Nanobody substitutions against the copper chaperone PCu(A)C

The target was the copper chaperone PCu(A)C from Chitinibacter, possibly a single domain of it.

Target sequence: MKRGMQLGLALLLASSHVPAASWGDLRIGAPLLQRLAQQPSAGRLLLTLRNQGQLPERLLGVSASWAGNIALQQQVGPQDAPHWQVVNEVLVPAQGQFSSLAPDWRLVLQDIPAADAAALPIRLHFARAGAIELQARVLAQPS

Starting nanobody, numbered sequentially along the chain: DVQLQASGGGSVQAGGSLRLSCVASQNISSGYSMGWYRQVPGSQRERVALINRFDPYYAGSVEGRFTISRDNAKNSIYLQMNNLKPEDSAVYYCRALLSDSYWGQGTQVTVSS

Co-folded model of the target and the binder:
Amino acid sequence: MKRGMQLGLALLLASSHVPAASWGDLRIGAPLLQRLAQQPSAGRLLLTLRNQGQLPERLLGVSASWAGNIALQQQVGPQDAPHWQVVNEVLVPAQGQFSSLAPDWRLVLQDIPAADAAALPIRLHFARAGAIELQARVLAQPS
Amino acid sequence: DVQLQASGGGSVQAGGSLRLSCVASQNISSGYSMGWYRQVPGSQRERVALINRFDPYYAGSVEGRFTISRDNAKNSIYLQMNNLKPEDSAVYYCRALLSDSYWGQGTQVTVSS
Repeated sequence: MKRGMQLGLALLLASSHVPAASWGDLRIGAPLLQRLAQQPSAGRLLLTLRNQGQLPERLLGVSASWAGNIALQQQVGPQDAPHWQVVNEVLVPAQGQFSSLAPDWRLVLQDIPAADAAALPIRLHFARAGAIELQARVLAQPS
Repeated sequence: DVQLQASGGGSVQAGGSLRLSCVASQNISSGYSMGWYRQVPGSQRERVALINRFDPYYAGSVEGRFTISRDNAKNSIYLQMNNLKPEDSAVYYCRALLSDSYWGQGTQVTVSS
């Protein structure tokens, strides 16, 4: 298994006061885990990616030791009968972006443990950047 | 529906090995997460091992002793169980997860002291 190269954005020599993290040309928004109210073992991963590079990137998927499955899905089919289809990758174009919050995309989790951790580790798998490990913040579940 | 058939259970002395197999009735190899779960009477099923497109994962109690593997050409997953302990005794189930989840029939593993 290959770990992606992780580069922290170094402090600017003249005025850097806040460290930033980057993964080459990728900027990855802080991931959020949202449990479904009616099925707390199921959820959505809220993920945003920006590709600031000149080459396209592909997100191949997301994995985690604590989840039974994490599926990348795209809404397909005619507008009066749409359905969700599991896909094995999504393109993040050069100078482009991807969001699992877009109307035709989602990241769906199954078998989320009943643990009350504030954050859970996830691994993003990119075709060019390799594997990148992040913490997903767990959103408070309404009771 | 996807049918899963688990096999390979049996009785073995502590320190022994067993290999479980699970075959699917149709092609579920790409995209599915596949797993092995176990249950003793009176407890919930616990996940023992999982394999997805990227990585295997193991429960801490079996790490280093059990190995999950996948043969996509045969629509099968396996669980190699080495250095078995009495606390590994349980009914073992295979599971396939994608949009829906499917369970196989259980196979009994019994480890004697």

All structures and changes in binding described here were computed, and none was measured.

The first mutant, Y57T + R95H, scored far below the starting design. In CDR2, Tyr57 had hydrogen bonded to target Ser63 and lain against Ser63, Ala64 and Ser65, whereas the shorter threonine only grazed Ser65. In CDR3, histidine traded the salt bridge between Arg95 and target Asp111 for a hydrogen bond to target Asn69. The nanobody also shifted on the target, and either loss could have contributed.

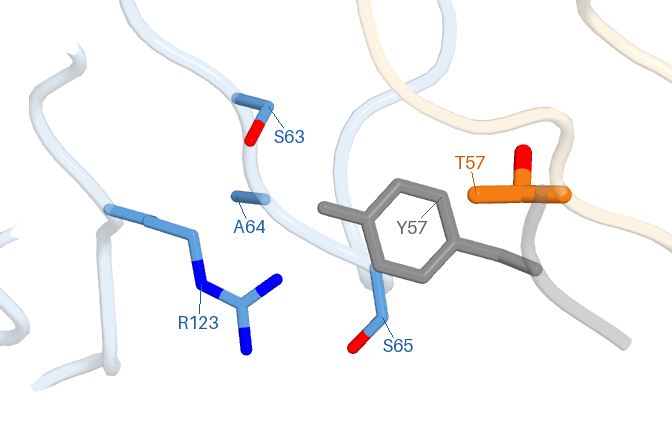
Y57T near target Ser63, Ala64, Ser65 and Arg123, with the old side chain gray, the new one orange and target residues blue. These views use one predicted model apiece and draw its polar contacts as dashes; a bond that most other predictions lack is treated as absent in the text.

With L50I + R95Q, predicted affinity decreased sharply. Isoleucine kept the contact that Leu50 in CDR2 had made with target Gly68, but neutral glutamine could not replace the salt bridge to Asp111. The binder moved, and its Tyr57 lost the hydrogen bond to Ser63. The missing charge was the likelier cause.

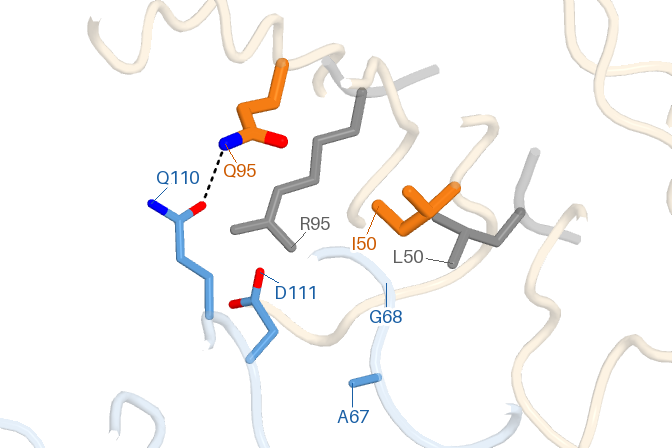
L50I + R95Q with target Ala67, Gly68, Gln110 and Asp111.

R53Y + L97I came out behind in the prediction. Arg53 in CDR2 had hydrogen bonded to the backbone of target Leu60 and Asn88, a job suited to its long reach and multiple donors, and tyrosine found no lasting contact. In CDR3, Ile97 stayed against target Gly68 and Asn69 and gained a backbone hydrogen bond to Asn69, but lost leucine's contact with Gln110.

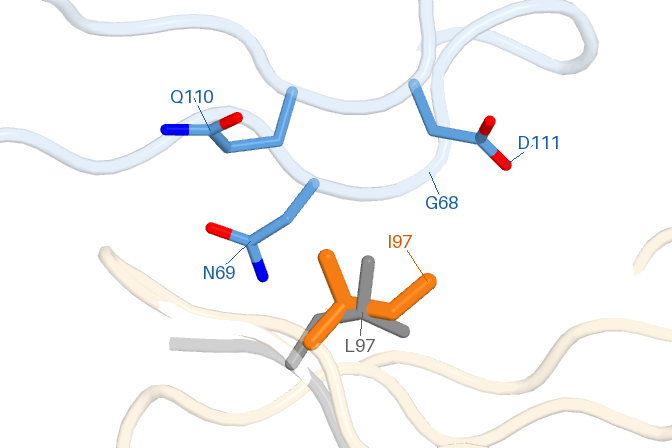
L97I beside target Gly68, Asn69, Gln110 and Asp111.

The modelled interaction got much weaker with F54H + D55M, both in CDR2. Phe54 had rested on target Leu60, Gly61 and His125, and the smaller, more polar histidine did not settle there. Methionine reached Gly61 and His125 but gave up the salt bridge from Asp55 to target Arg123. Its nonpolar contacts apparently could not make up for the ring and the charge.

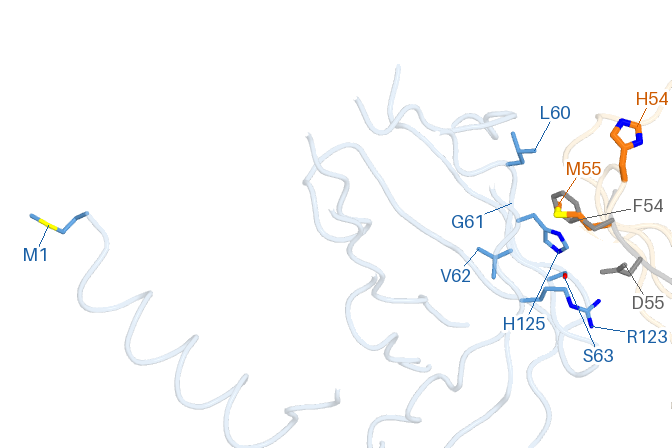
F54H + D55M with target residues including Leu60, Gly61, Arg123 and His125.

Predicted affinity was lower for F54Y + Y57P. Tyr54 preserved the phenylalanine's packing and added a hydrogen bond to the backbone of target Leu60. Proline, lacking tyrosine's reach and hydroxyl, made no stable contact with the stretch from Ser63 to Ser65. That loss probably drove the result, though F54Y was not tested alone.

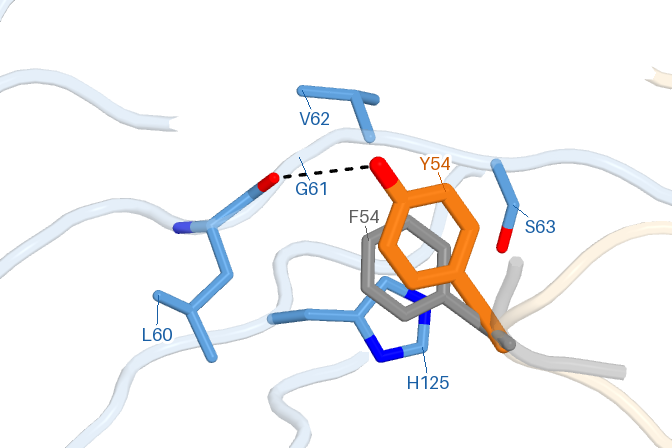
F54Y against target Leu60, Gly61, Val62, Ser63 and His125.

S33N + Y57H scored below the starting design. In CDR1, Asn33 reproduced serine's hydrogen bonds to target Asn69 and the Gly68 backbone. His57 touched Ser65 but lost Ala64 and the hydrogen bond to Ser63, suggesting that a smaller ring could not cover this patch as tyrosine did.

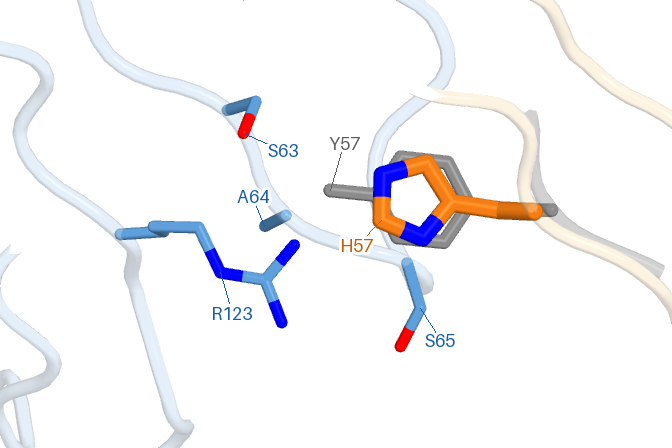
Y57H near target Ser63, Ala64, Ser65 and Arg123.

For S33T + L98V, predicted affinity decreased. Thr33 kept the hydrogen bond to target Asn69 but not the one to Gly68. In CDR3, Leu98 had packed against target Val86 and hydrogen bonded to Asn69 through its backbone, and valine did neither. Both new side chains branch close to the backbone, which may have fitted poorly around Asn69.

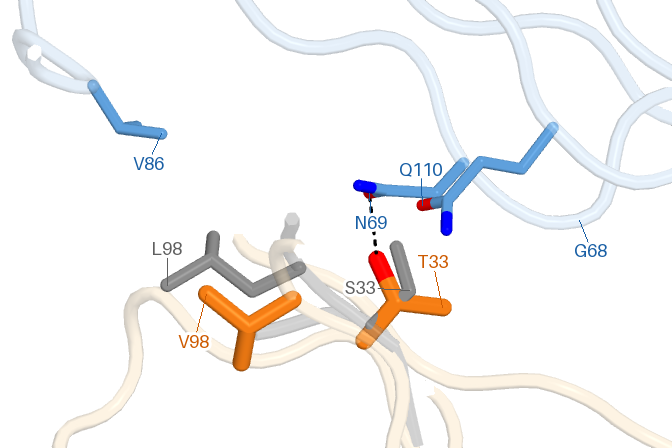
S33T + L98V with target Gly68, Asn69, Val86 and Gln110.

L50I + R95F fell far behind in the prediction. Ile50 again held the contact with target Gly68, while Phe95 leaned on Asn69 and offered no charge to Asp111. As with histidine and glutamine at position 95, the binder shifted, which suggested that the salt bridge helped fix its orientation.

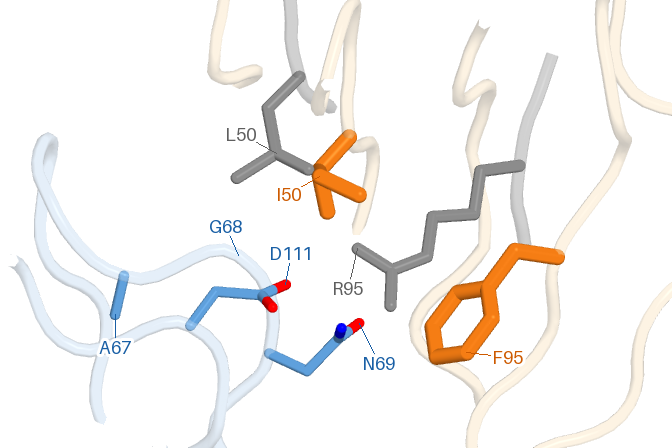
L50I + R95F beside target Ala67, Gly68, Asn69 and Asp111.

The modelled interaction was weaker with S33G + R95K. Lysine kept the salt bridge to target Asp111, and the drop was smaller than in the mutants that lost it. Glycine, however, gave up the hydrogen bonds Ser33 had made to Gly68 and Asn69, and binder Leu98 lost its hold on Asn69 and Val86. These losses could explain the result, although lysine may also have been an imperfect stand-in.

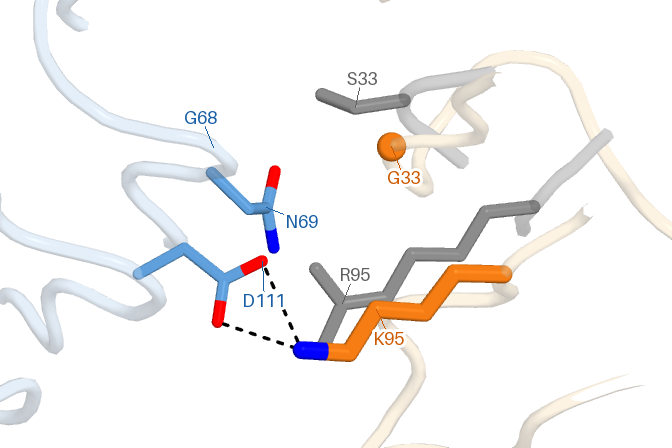
S33G + R95K with target Gly68, Asn69 and Asp111.

Predicted affinity was much lower for G31R + F54L. Arg31 in CDR1 packed against target Asn88, which glycine had hardly reached. Leu54 kept Gly61 and His125 but exchanged Leu60 for Val62 and Ser63. Binder Ser33 and Tyr57 lost their hydrogen bonds to Asn69 and Ser63, respectively, so the cost may have come from disturbing neighboring contacts.

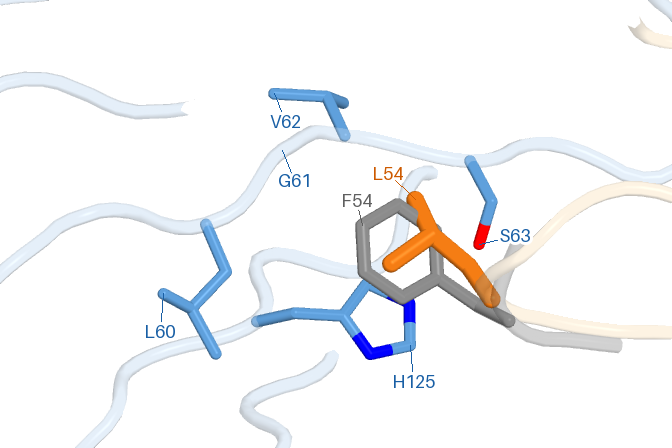
F54L near target Leu60, Gly61, Val62, Ser63 and His125.

L50S + F54H scored far below the starting design. No reliable binding arrangement emerged, so the new contacts could not be read. Both substitutions put polar side chains in place of hydrophobic ones that had covered target Gly68 and the Leu60 patch, a plausible but unconfirmed explanation.

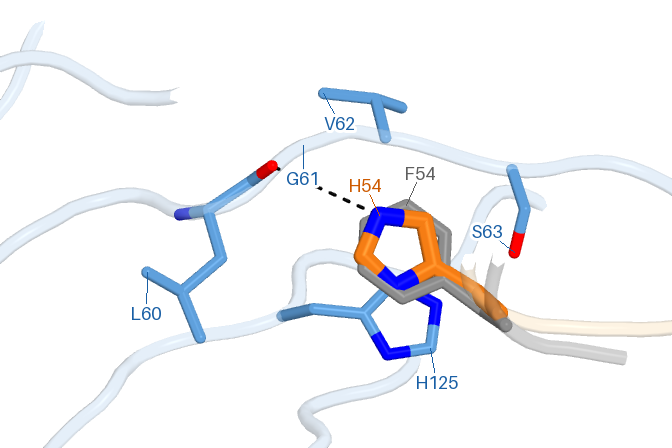
F54H with target Leu60, Gly61, Val62, Ser63 and His125.

With D55E + D100L, predicted affinity increased. Glutamate, one carbon longer than aspartate, kept the salt bridge to target Arg123 and added a hydrogen bond to Ser63. Position 100 in CDR3 only brushed target Gln110 before and after, so contacts did not explain any effect of removing its charge. This mutant became the best design so far, and both substitutions were carried forward.

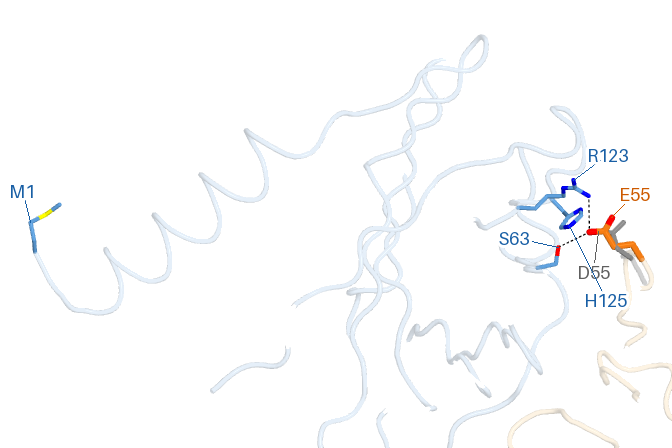
D55E with target residues including Ser63, Arg123 and His125.

Adding L97F + S99L made the modelled interaction stronger. In this background Leu97 had packed against target Gly68 and Asn69, and the broader phenylalanine extended over Gln110 and Asp111 too. Ser99 in CDR3 had made only glancing contacts, whereas leucine met the ring of target Trp84. Binder Leu98 lost its backbone hydrogen bond to Asn69, but framework Tyr37 gained a hydrogen bond to Asp111. The larger buried surface probably helped, and both substitutions joined the best design so far.

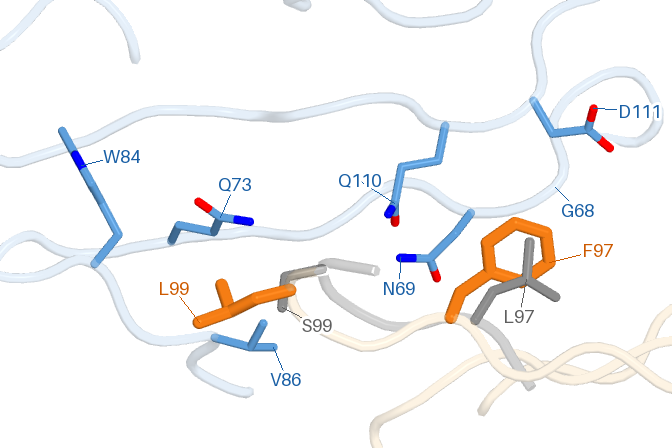
L97F + S99L with target residues including Gly68, Asn69, Trp84, Gln110 and Asp111.

R53E + L98I came out far behind the best design so far in the prediction. Glutamate could not donate the hydrogen bonds that Arg53 had made to the backbone of target Leu60 and Asn88. Leu98 had by then been only marginally engaged, and isoleucine made no lasting contact, but neighboring Leu99 also came off target Trp84.

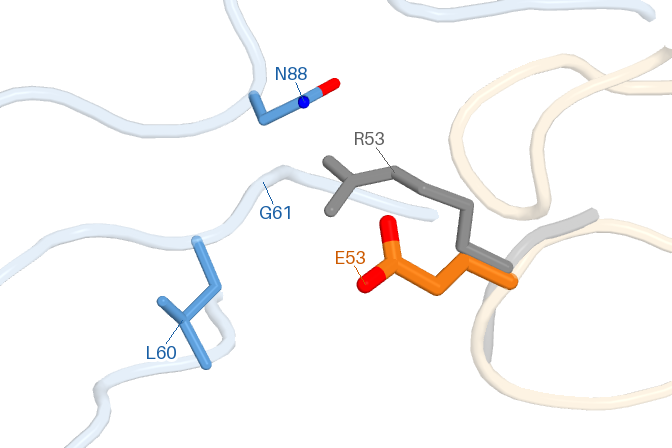
R53E near target Leu60, Gly61 and Asn88.

Predicted affinity dropped steeply with Y32A + F54M. Alanine removed the contact between Tyr32 in CDR1 and target Val86. Flexible methionine retained His125 but left Leu60 and Gly61, which the flat ring had covered. Framework Arg47 also lost hydrogen bonds to the backbone of target Trp66 and Asp111. Neither substitution was kept.

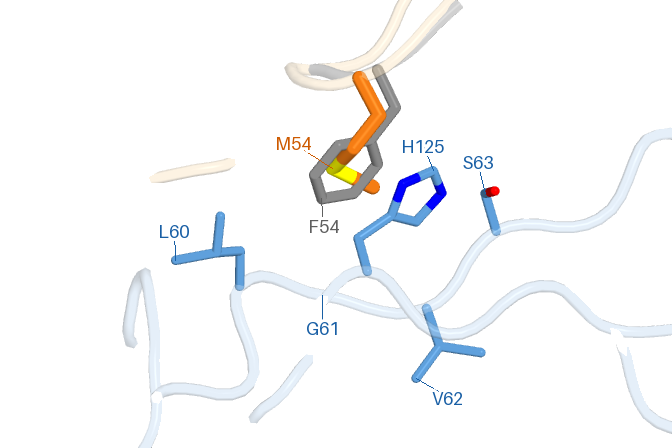
F54M beside target Leu60, Gly61, Val62, Ser63 and His125.

The best design overall carried D55E + L97F + S99L + D100L. It had a confidently modelled interface and a predicted affinity far higher than that of the starting nanobody.

Final sequence: DVQLQASGGGSVQAGGSLRLSCVASQNISSGYSMGWYRQVPGSQRERVALINRFEPYYAGSVEGRFTISRDNAKNSIYLQMNNLKPEDSAVYYCRAFLLLSYWGQGTQVTVSS

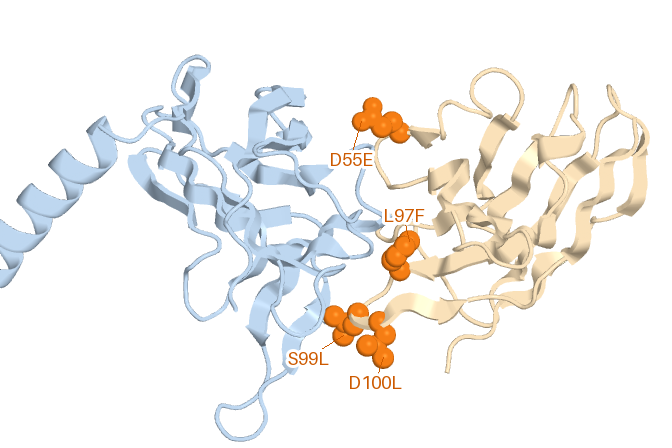
The final complex, with the target pale blue, the binder pale orange and side chains that differ from the start as orange spheres.

The predictions favored a binder that paired with two target charges: Arg95 with Asp111, supported by framework Tyr37 and Arg47, and an acid at position 55 with Arg123, where glutamate also reached Ser63. They favored Arg53 as a donor to the backbone of target Leu60 and Asn88, and the small, polar Ser33 beside target Asn69. Large rings suited the binder's packing positions, with Phe54 over target Leu60, Gly61 and His125, Tyr57 along Ser63 to Ser65, and Phe97 across Gly68, Asn69, Gln110 and Asp111. Binder Leu50, Tyr32 and Leu99 covered target Gly68, Val86 and Trp84, respectively. The predictions argued against removing the charge at 53, 55 or 95, shrinking Tyr57, or putting histidine or an aliphatic side chain at 54. Because all substitutions were made in pairs, these preferences for single positions remained inferences.